# Side-chain changes in a minibinder against a Catenulispora DUF4352 protein

## The starting interface

The starting design is a 66-residue minibinder directed at a DUF4352 domain-containing protein from Catenulispora.

Target sequence: MTNKKTDWVERSGFKLKVDIVTYPYVPPAGDALQPAPNQQYLKLHVELANVAGQGAFSMFDFDVRDDANDRIQASIVATDALPKGVRLDLLSLKPGEKQTGEVVFVAPKGAKGLRLVFNGTLMNRDGNGVTSGPPPVVDLGV

Starting design: MDVKKLDLNDNQLEFVIRKLMPAMEERIEKLEKREPTELDKAEIKKLEKYHKIFSKDLEEVRRRLQ

Predicted starting complex, target first:
């Protein structure tokens, strides 16, 4: 079952929406270190909402995969270069709270069929709750 | 990236830090297995910085839990 960007998905009492996908993402001149010539950046703008969960999120909680099922890794360097009010920092949410943020990833050029697997928070990711079935997947349209 | 800003109790903080630190160690290990690019070197440097900070934060939280 595949969700599209702008769809809300839910896991372990948290909801996630990927509403903007920028691929390639080219940082403004002087703002961030560029990737190697055979790589490019992916930037996601996400909304996170706590319905009834516990935990914290970081850029490492976003499990992005390509069509070969290889992990597309978040870049601390590129994400930290985003403004503080824009970048997704380490955060916690109280029930009913919502936050937005952006995360930058490094992909090999030509990587395609990108999707995000929503595993929930650090505290719930490994099935610490009563989670059953596969995590929801969001097709990033790239 | 600052765990002290999180609205979590000490048991929750200990758990979060204990999960973050191995993830950072694994990432550093993977980047060091290849000839690092300029970006890779910068990534490692930032990961090591945060790992050191988190190590101190974990010690402080564990002391409070005793």
């Amino acid at each position: 079952m595949t969700n599209k960007k702008t769809d809300w998905v839910e896991r372990s009492g948290f909801k996630l929406k990927v509403d903007i996908v920028t691929y390639p993402y080219v940082p403004p001149a002087g703002d961030a270190l560029q990737p190697a010539p055979n790589q490019q950046y992916l930037k996601l703008h996400v909304e996170l909402a706590n319905v009834a969960g516990q935990g914290a999120f970081s850029m490492f909680d976003f499990d992005v995969r390509d069509d070969a099922n290889d992990r597309i890794q978040a870049s601390i360097v590129a994400t930290d270069a985003l403004p503080k009010g824009v970048r997704l920092d380490l955060l916690s949410l109280k029930p009913g709270e919502k936050q937005t943020g952006e995360v930058v990833f490094v992909a090999p050029k030509g990587a395609k069929g990108l999707r995000l697997v929503f595993n929930g928070t650090l505290m719930n990711r490994d099935g610490n709750g009563v989670t059953s079935g596969p995590p929801p997947v969001v097709d990033l349209g790239v | 990236m600052d765990v002290k800003k999180l609205d979590l109790n000490d048991n929750q903080l200990e758990f979060v830090i204990r999960k973050l630190m191995p993830a950072m160690e694994e990432r550093i290990e993977k980047l060091e297995k290849r000839e690092p690019t300029e970006l890779d070197k910068a990534e490692i440097k930032k990961l090591e910085k945060y790992h050191k900070i988190f190590s101190k934060d974990l010690e402080e939280v564990r002391r409070r839990l005793q």

The binder's N-terminal loop lies along target L90 to S92. Helix 1 meets target F60, L122 and M123, while helix 2 rests on target L33, Y41 and S75 to D80. All structures and binding effects here are computed and would need testing by experiment. Each variant mutates the current lead, initially the starting design, and is compared with it.

## The N-terminal loop and helix faces

The first variant combines L6->F and L39->Q. L6 contacts target A56 and L90 to S92, and L39 contacts target L33, Y41 and V77. Predicted affinity decreases sharply. F6 retains only target S92, while the new glutamine keeps target L33 and hydrogen-bonds to target S75. Lost nonpolar packing at both sites probably outweighs that bond.

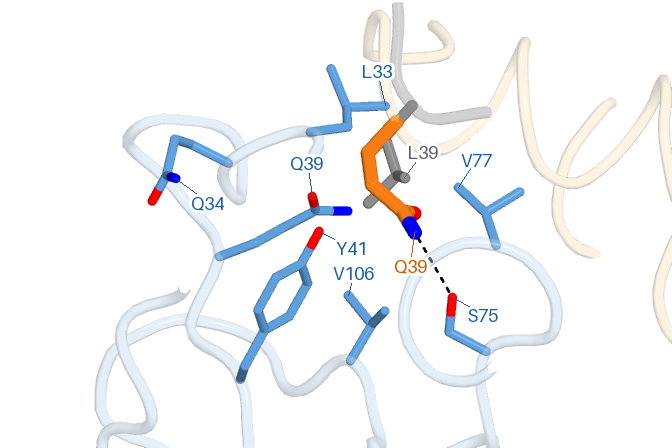
L39->Q near target L33, Y41, S75 and V77, with the old side chain gray, the new one orange and target residues blue. Here and below, any dashes link polar atoms that lie close in one sampled model; the text follows the consensus of the predictions, so the two can differ.

A42->M and L47->I alter residues resting on target V77 and I76, respectively. The modelled interface deteriorates. Both contacts persist and M42 also reaches target L33, so the contacts do not explain the decline.

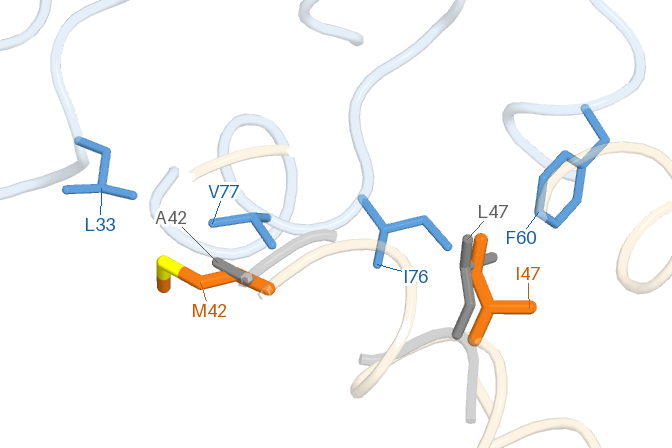
A42->M and L47->I with target L33, F60, I76 and V77.

Q12->G removes a hydrogen bond to target Q54 and packing on target M123. It is paired with Y50->V, where the tyrosine lies against target I76 and hydrogen-bonds to target D80. Predicted affinity is essentially unchanged, and the lead stays. G12 only grazes target R125 and V50 target I76, suggesting that neither original side chain is essential here.

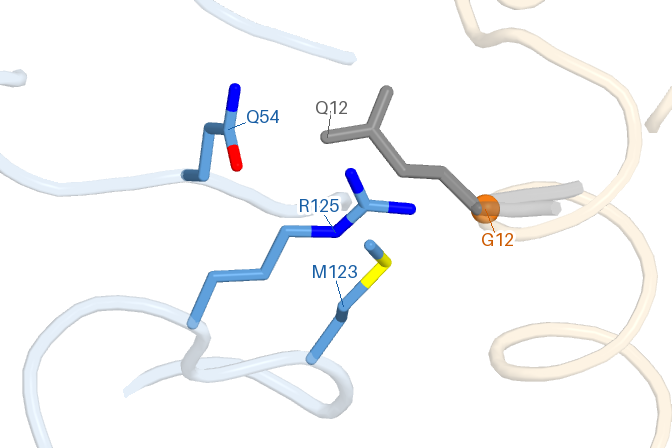
Q12->G with target Q54, M123 and R125.

D2->E lengthens a residue that brushes target L90, and A42->I enlarges the one on target V77. This pair is expected to reduce affinity greatly. E2 stays peripheral and I42 still meets target V77, but binder L39 loses that valine and binder R27 loses its bond to the target A74 backbone. The branched isoleucine may displace its neighbors.

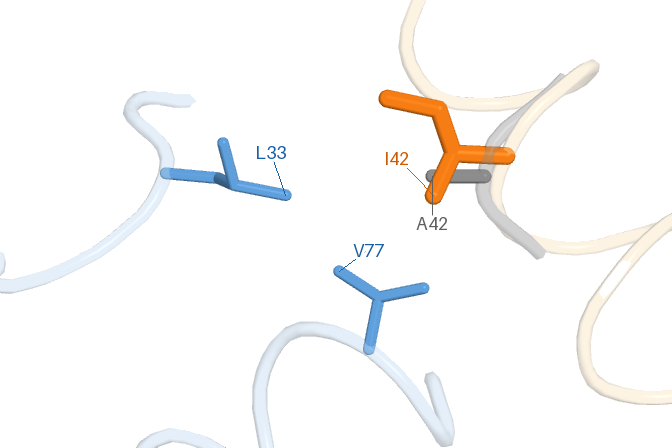
A42->I with target L33 and V77.

A42->Q, again beside target V77, comes with E43->K. E43 lies against target S75 and V77 and hydrogen-bonds to target S75 and the I76 backbone. The modelled interface deteriorates severely, with no reliable placement of the binder. Lysine cannot accept hydrogen bonds as glutamate does, a plausible cause, although Q42 may contribute.

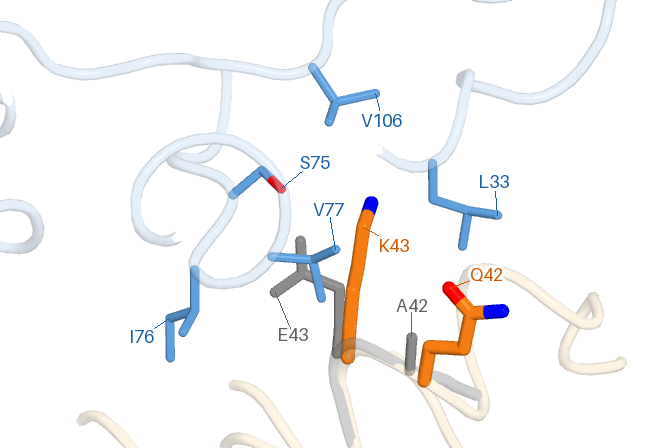
E43->K and A42->Q, laid onto the earlier pose, with target S75, I76 and V77.

Q12->R replaces the partner of target Q54 and M123, while T37->V changes a residue skimming target A36. There is a large decrease in predicted affinity. The binder shifts: R12 lies on target L90 and S92, V37 has no consistent partner, and binder V3 and L6 leave target L90. The arginine may fit poorly in the original arrangement.

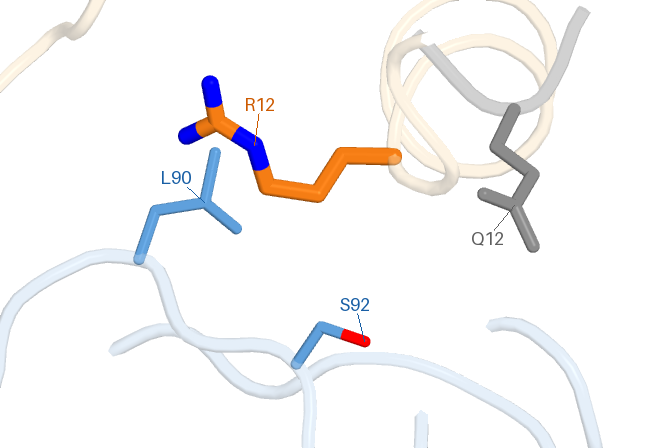
Q12->R with target L90 and S92, the old binder laid onto the new pose.

D2->N, at the fringe of target L90, is combined with Y50->E, next to target I76 and D80. Predicted affinity falls steeply, and the binding geometry becomes uncertain. Because valine was tolerated at position 50, repulsion from target D80 is a likelier cause than losing the ring.

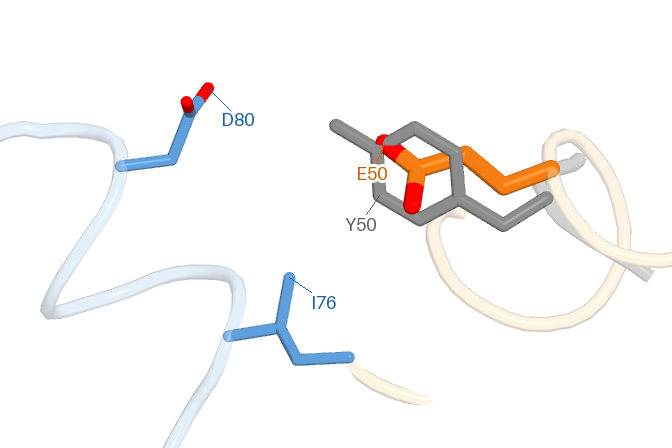
Y50->E with target I76 and D80.

Q12->Y changes the contact with target Q54 and M123, and A42->P the one with target V77. The variant is expected to reduce affinity greatly and yields no dependable pose. Proline could disrupt helix 2, and tyrosine may be too bulky at position 12.

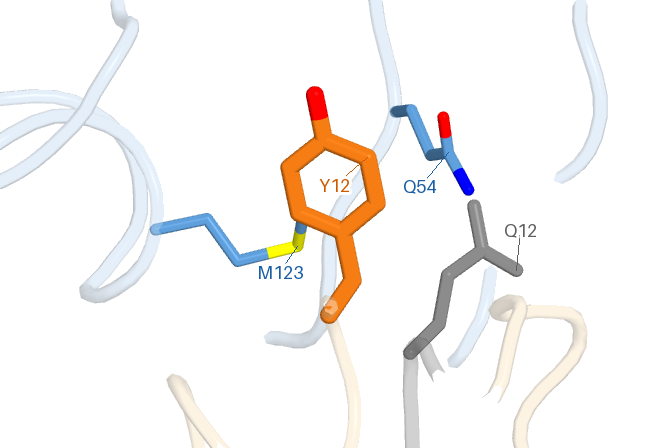
Q12->Y with target Q54 and M123.

M1->V shortens a residue touching target F60 and L90, while R34->K changes one just within reach of target Q39. The modelled interface scarcely changes in quality, so the lead is retained. V1 keeps target L90 alone and K34 remains marginal, suggesting that M1's contact with target F60 matters little.

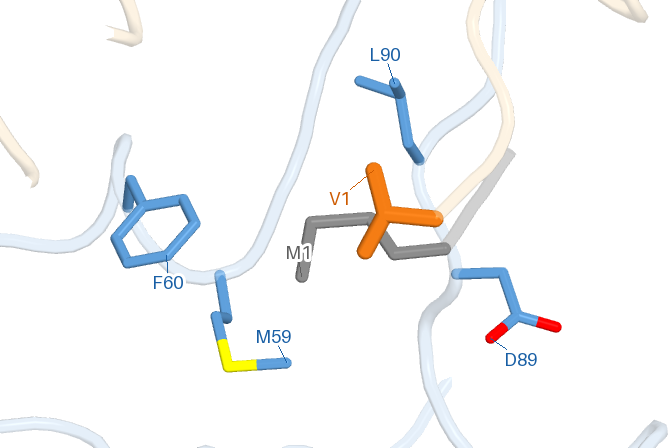
M1->V with target M59, F60, D89 and L90.

## Helix 1 and the surface around target F60

L20->H replaces a leucine lying against target L90 and L122, and E38->K a glutamate with no consistent target partner. The modelled interface improves, and this variant becomes the current lead. H20 hydrogen-bonds to target S58 and contacts target F60, while K38 brushes target L33. Binder N9 and Q12 also gain bonds to the backbone of target R125 and N124, respectively. A polar ring plausibly suits adjacent hydroxyl and aromatic groups, though neither mutation is tested alone.

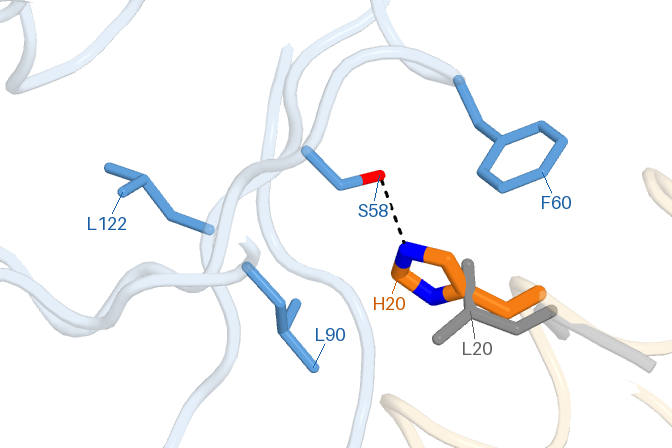
L20->H with target S58, F60, L90 and L122.

F15->W enlarges a ring set against target M123, G127 and G129, and A42->W a residue now grazing target L33 and V77. Predicted affinity decreases substantially. W15 meets target L122 and M123, W42 presses on target L33 and V77, and the new backbone bonds from binder N9 and Q12 disappear. The added bulk may push helix 1 off this target loop.

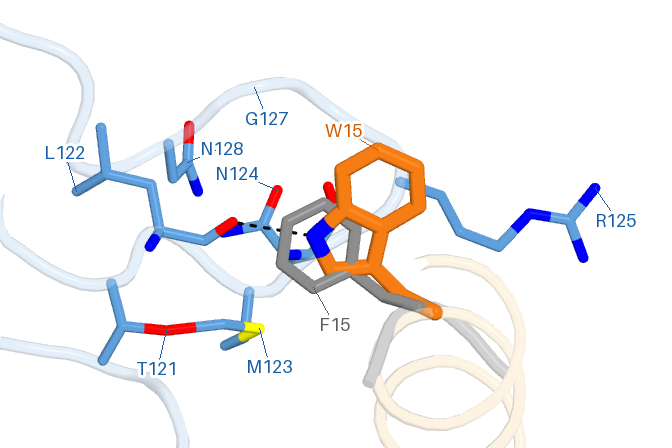
F15->W with target T121 to R125, G127 and N128.

K19->L alters a residue now only skimming target T121, and Y50->K replaces the partner of target I76 and D80. The pair is expected to reduce affinity. K50 keeps target I76 and forms a salt bridge with target D80, but L19 finds no steady partner and binder H20 loses target F60. The cost may therefore arise in helix 1.

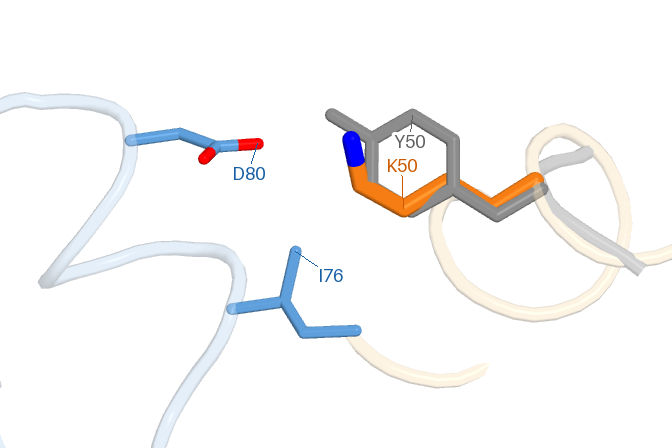
Y50->K with target I76 and D80.

D2->Y, at the edge of target L90, accompanies H20->E, which removes the ring contacting target S58 and F60. The modelled interface deteriorates drastically, leaving no trustworthy pose. Glutamate may be poorly suited to an aromatic surface near the acidic target D61.

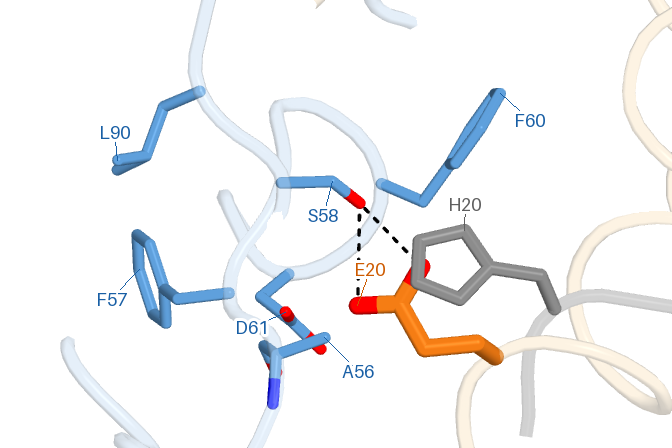
H20->E with target S58, F60, D61 and L90.

N11->R changes a residue lightly touching target D126 and G127, and A23->L one with no stable target contact. Predicted affinity increases, and both mutations carry into the new lead. R11 lies against target D126, and L23 reaches target F60. Complementary charge and added nonpolar burial could each help.

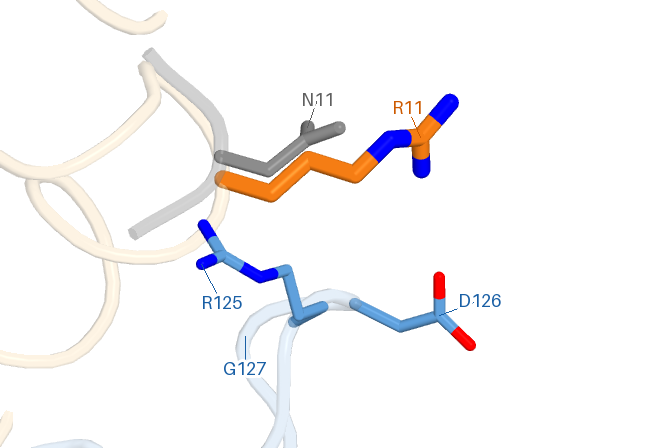
N11->R with target R125, D126 and G127.

## Helix 2 and the surface around target V77

L39->H replaces a leucine now nestled among target L33, P35, Y41, V77 and V106. E43->P removes hydrogen bonds to target S75 and the I76 and V77 backbone. Together they are expected to reduce affinity sharply. H39 contacts only target A36, and P43 only target V77. Loss of both the nonpolar fit and the polar anchor is the likely reason.

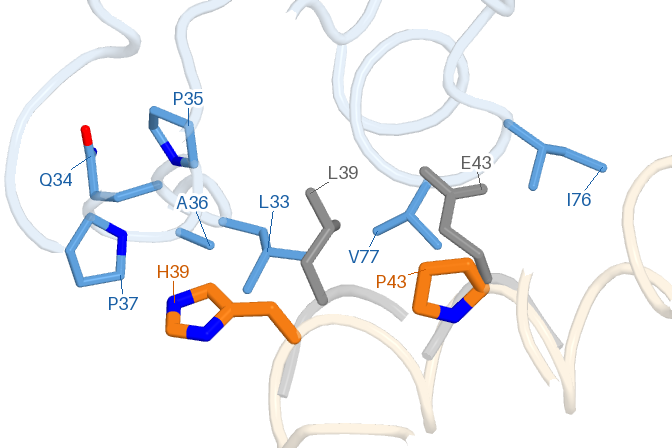
L39->H and E43->P with target L33 to P37, I76 and V77.

K38->I changes a residue resting on target L33, and E43->I replaces the glutamate bonded to target S75 to V77. Predicted affinity drops heavily, and the binder cannot be placed with confidence. Isoleucine's side chain cannot hydrogen-bond, which again points to position 43, without isolating it.

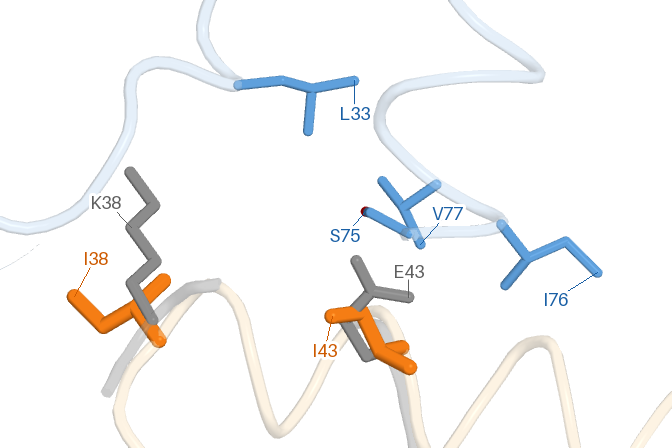
E43->I and K38->I with target L33, S75, I76 and V77.

## What the target wants from a binder

The best design carries N11->R, L20->H, A23->L and E38->K. Its interface is confidently modelled, and its predicted affinity is far above that of the start.

Final design: MDVKKLDLNDRQLEFVIRKHMPLMEERIEKLEKREPTKLDKAEIKKLEKYHKIFSKDLEEVRRRLQ

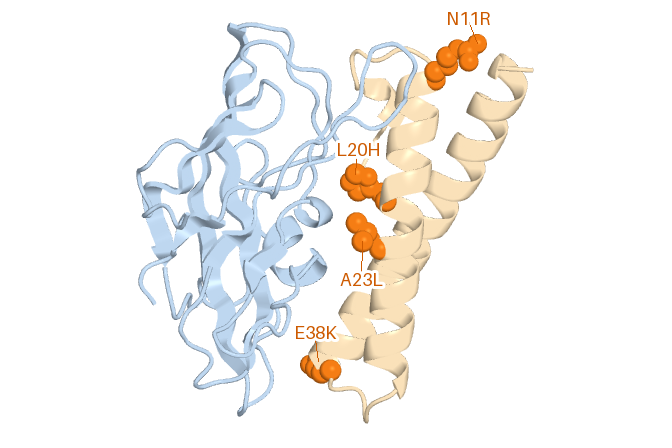
The final complex, with the target pale blue, the binder pale orange and side chains that differ from the start as orange spheres.

Because mutations came in pairs, preferences at individual positions are inferences. On helix 2, the predictions favor leucine at 39 for the nonpolar patch around target Y41, a small alanine at 42, and glutamate at 43 to accept hydrogen bonds from target S75 to V77.

On helix 1, they favor histidine at 20 between target S58 and F60, leucine at 23 on target F60, phenylalanine at 15 on target M123, and arginine at 11 beside target D126. In the N-terminal loop, leucine at 6 appears to suit target L90 to S92.

Positions 1, 12, 34 and 50 tolerate some smaller side chains. The predictions argue against extra bulk at 6, 12, 15 and 42, acidic residues at 20 and 50, polar replacements at 39, and proline within helix 2. Every variant changing D2 also fares much worse in the models, though each has another plausible cause.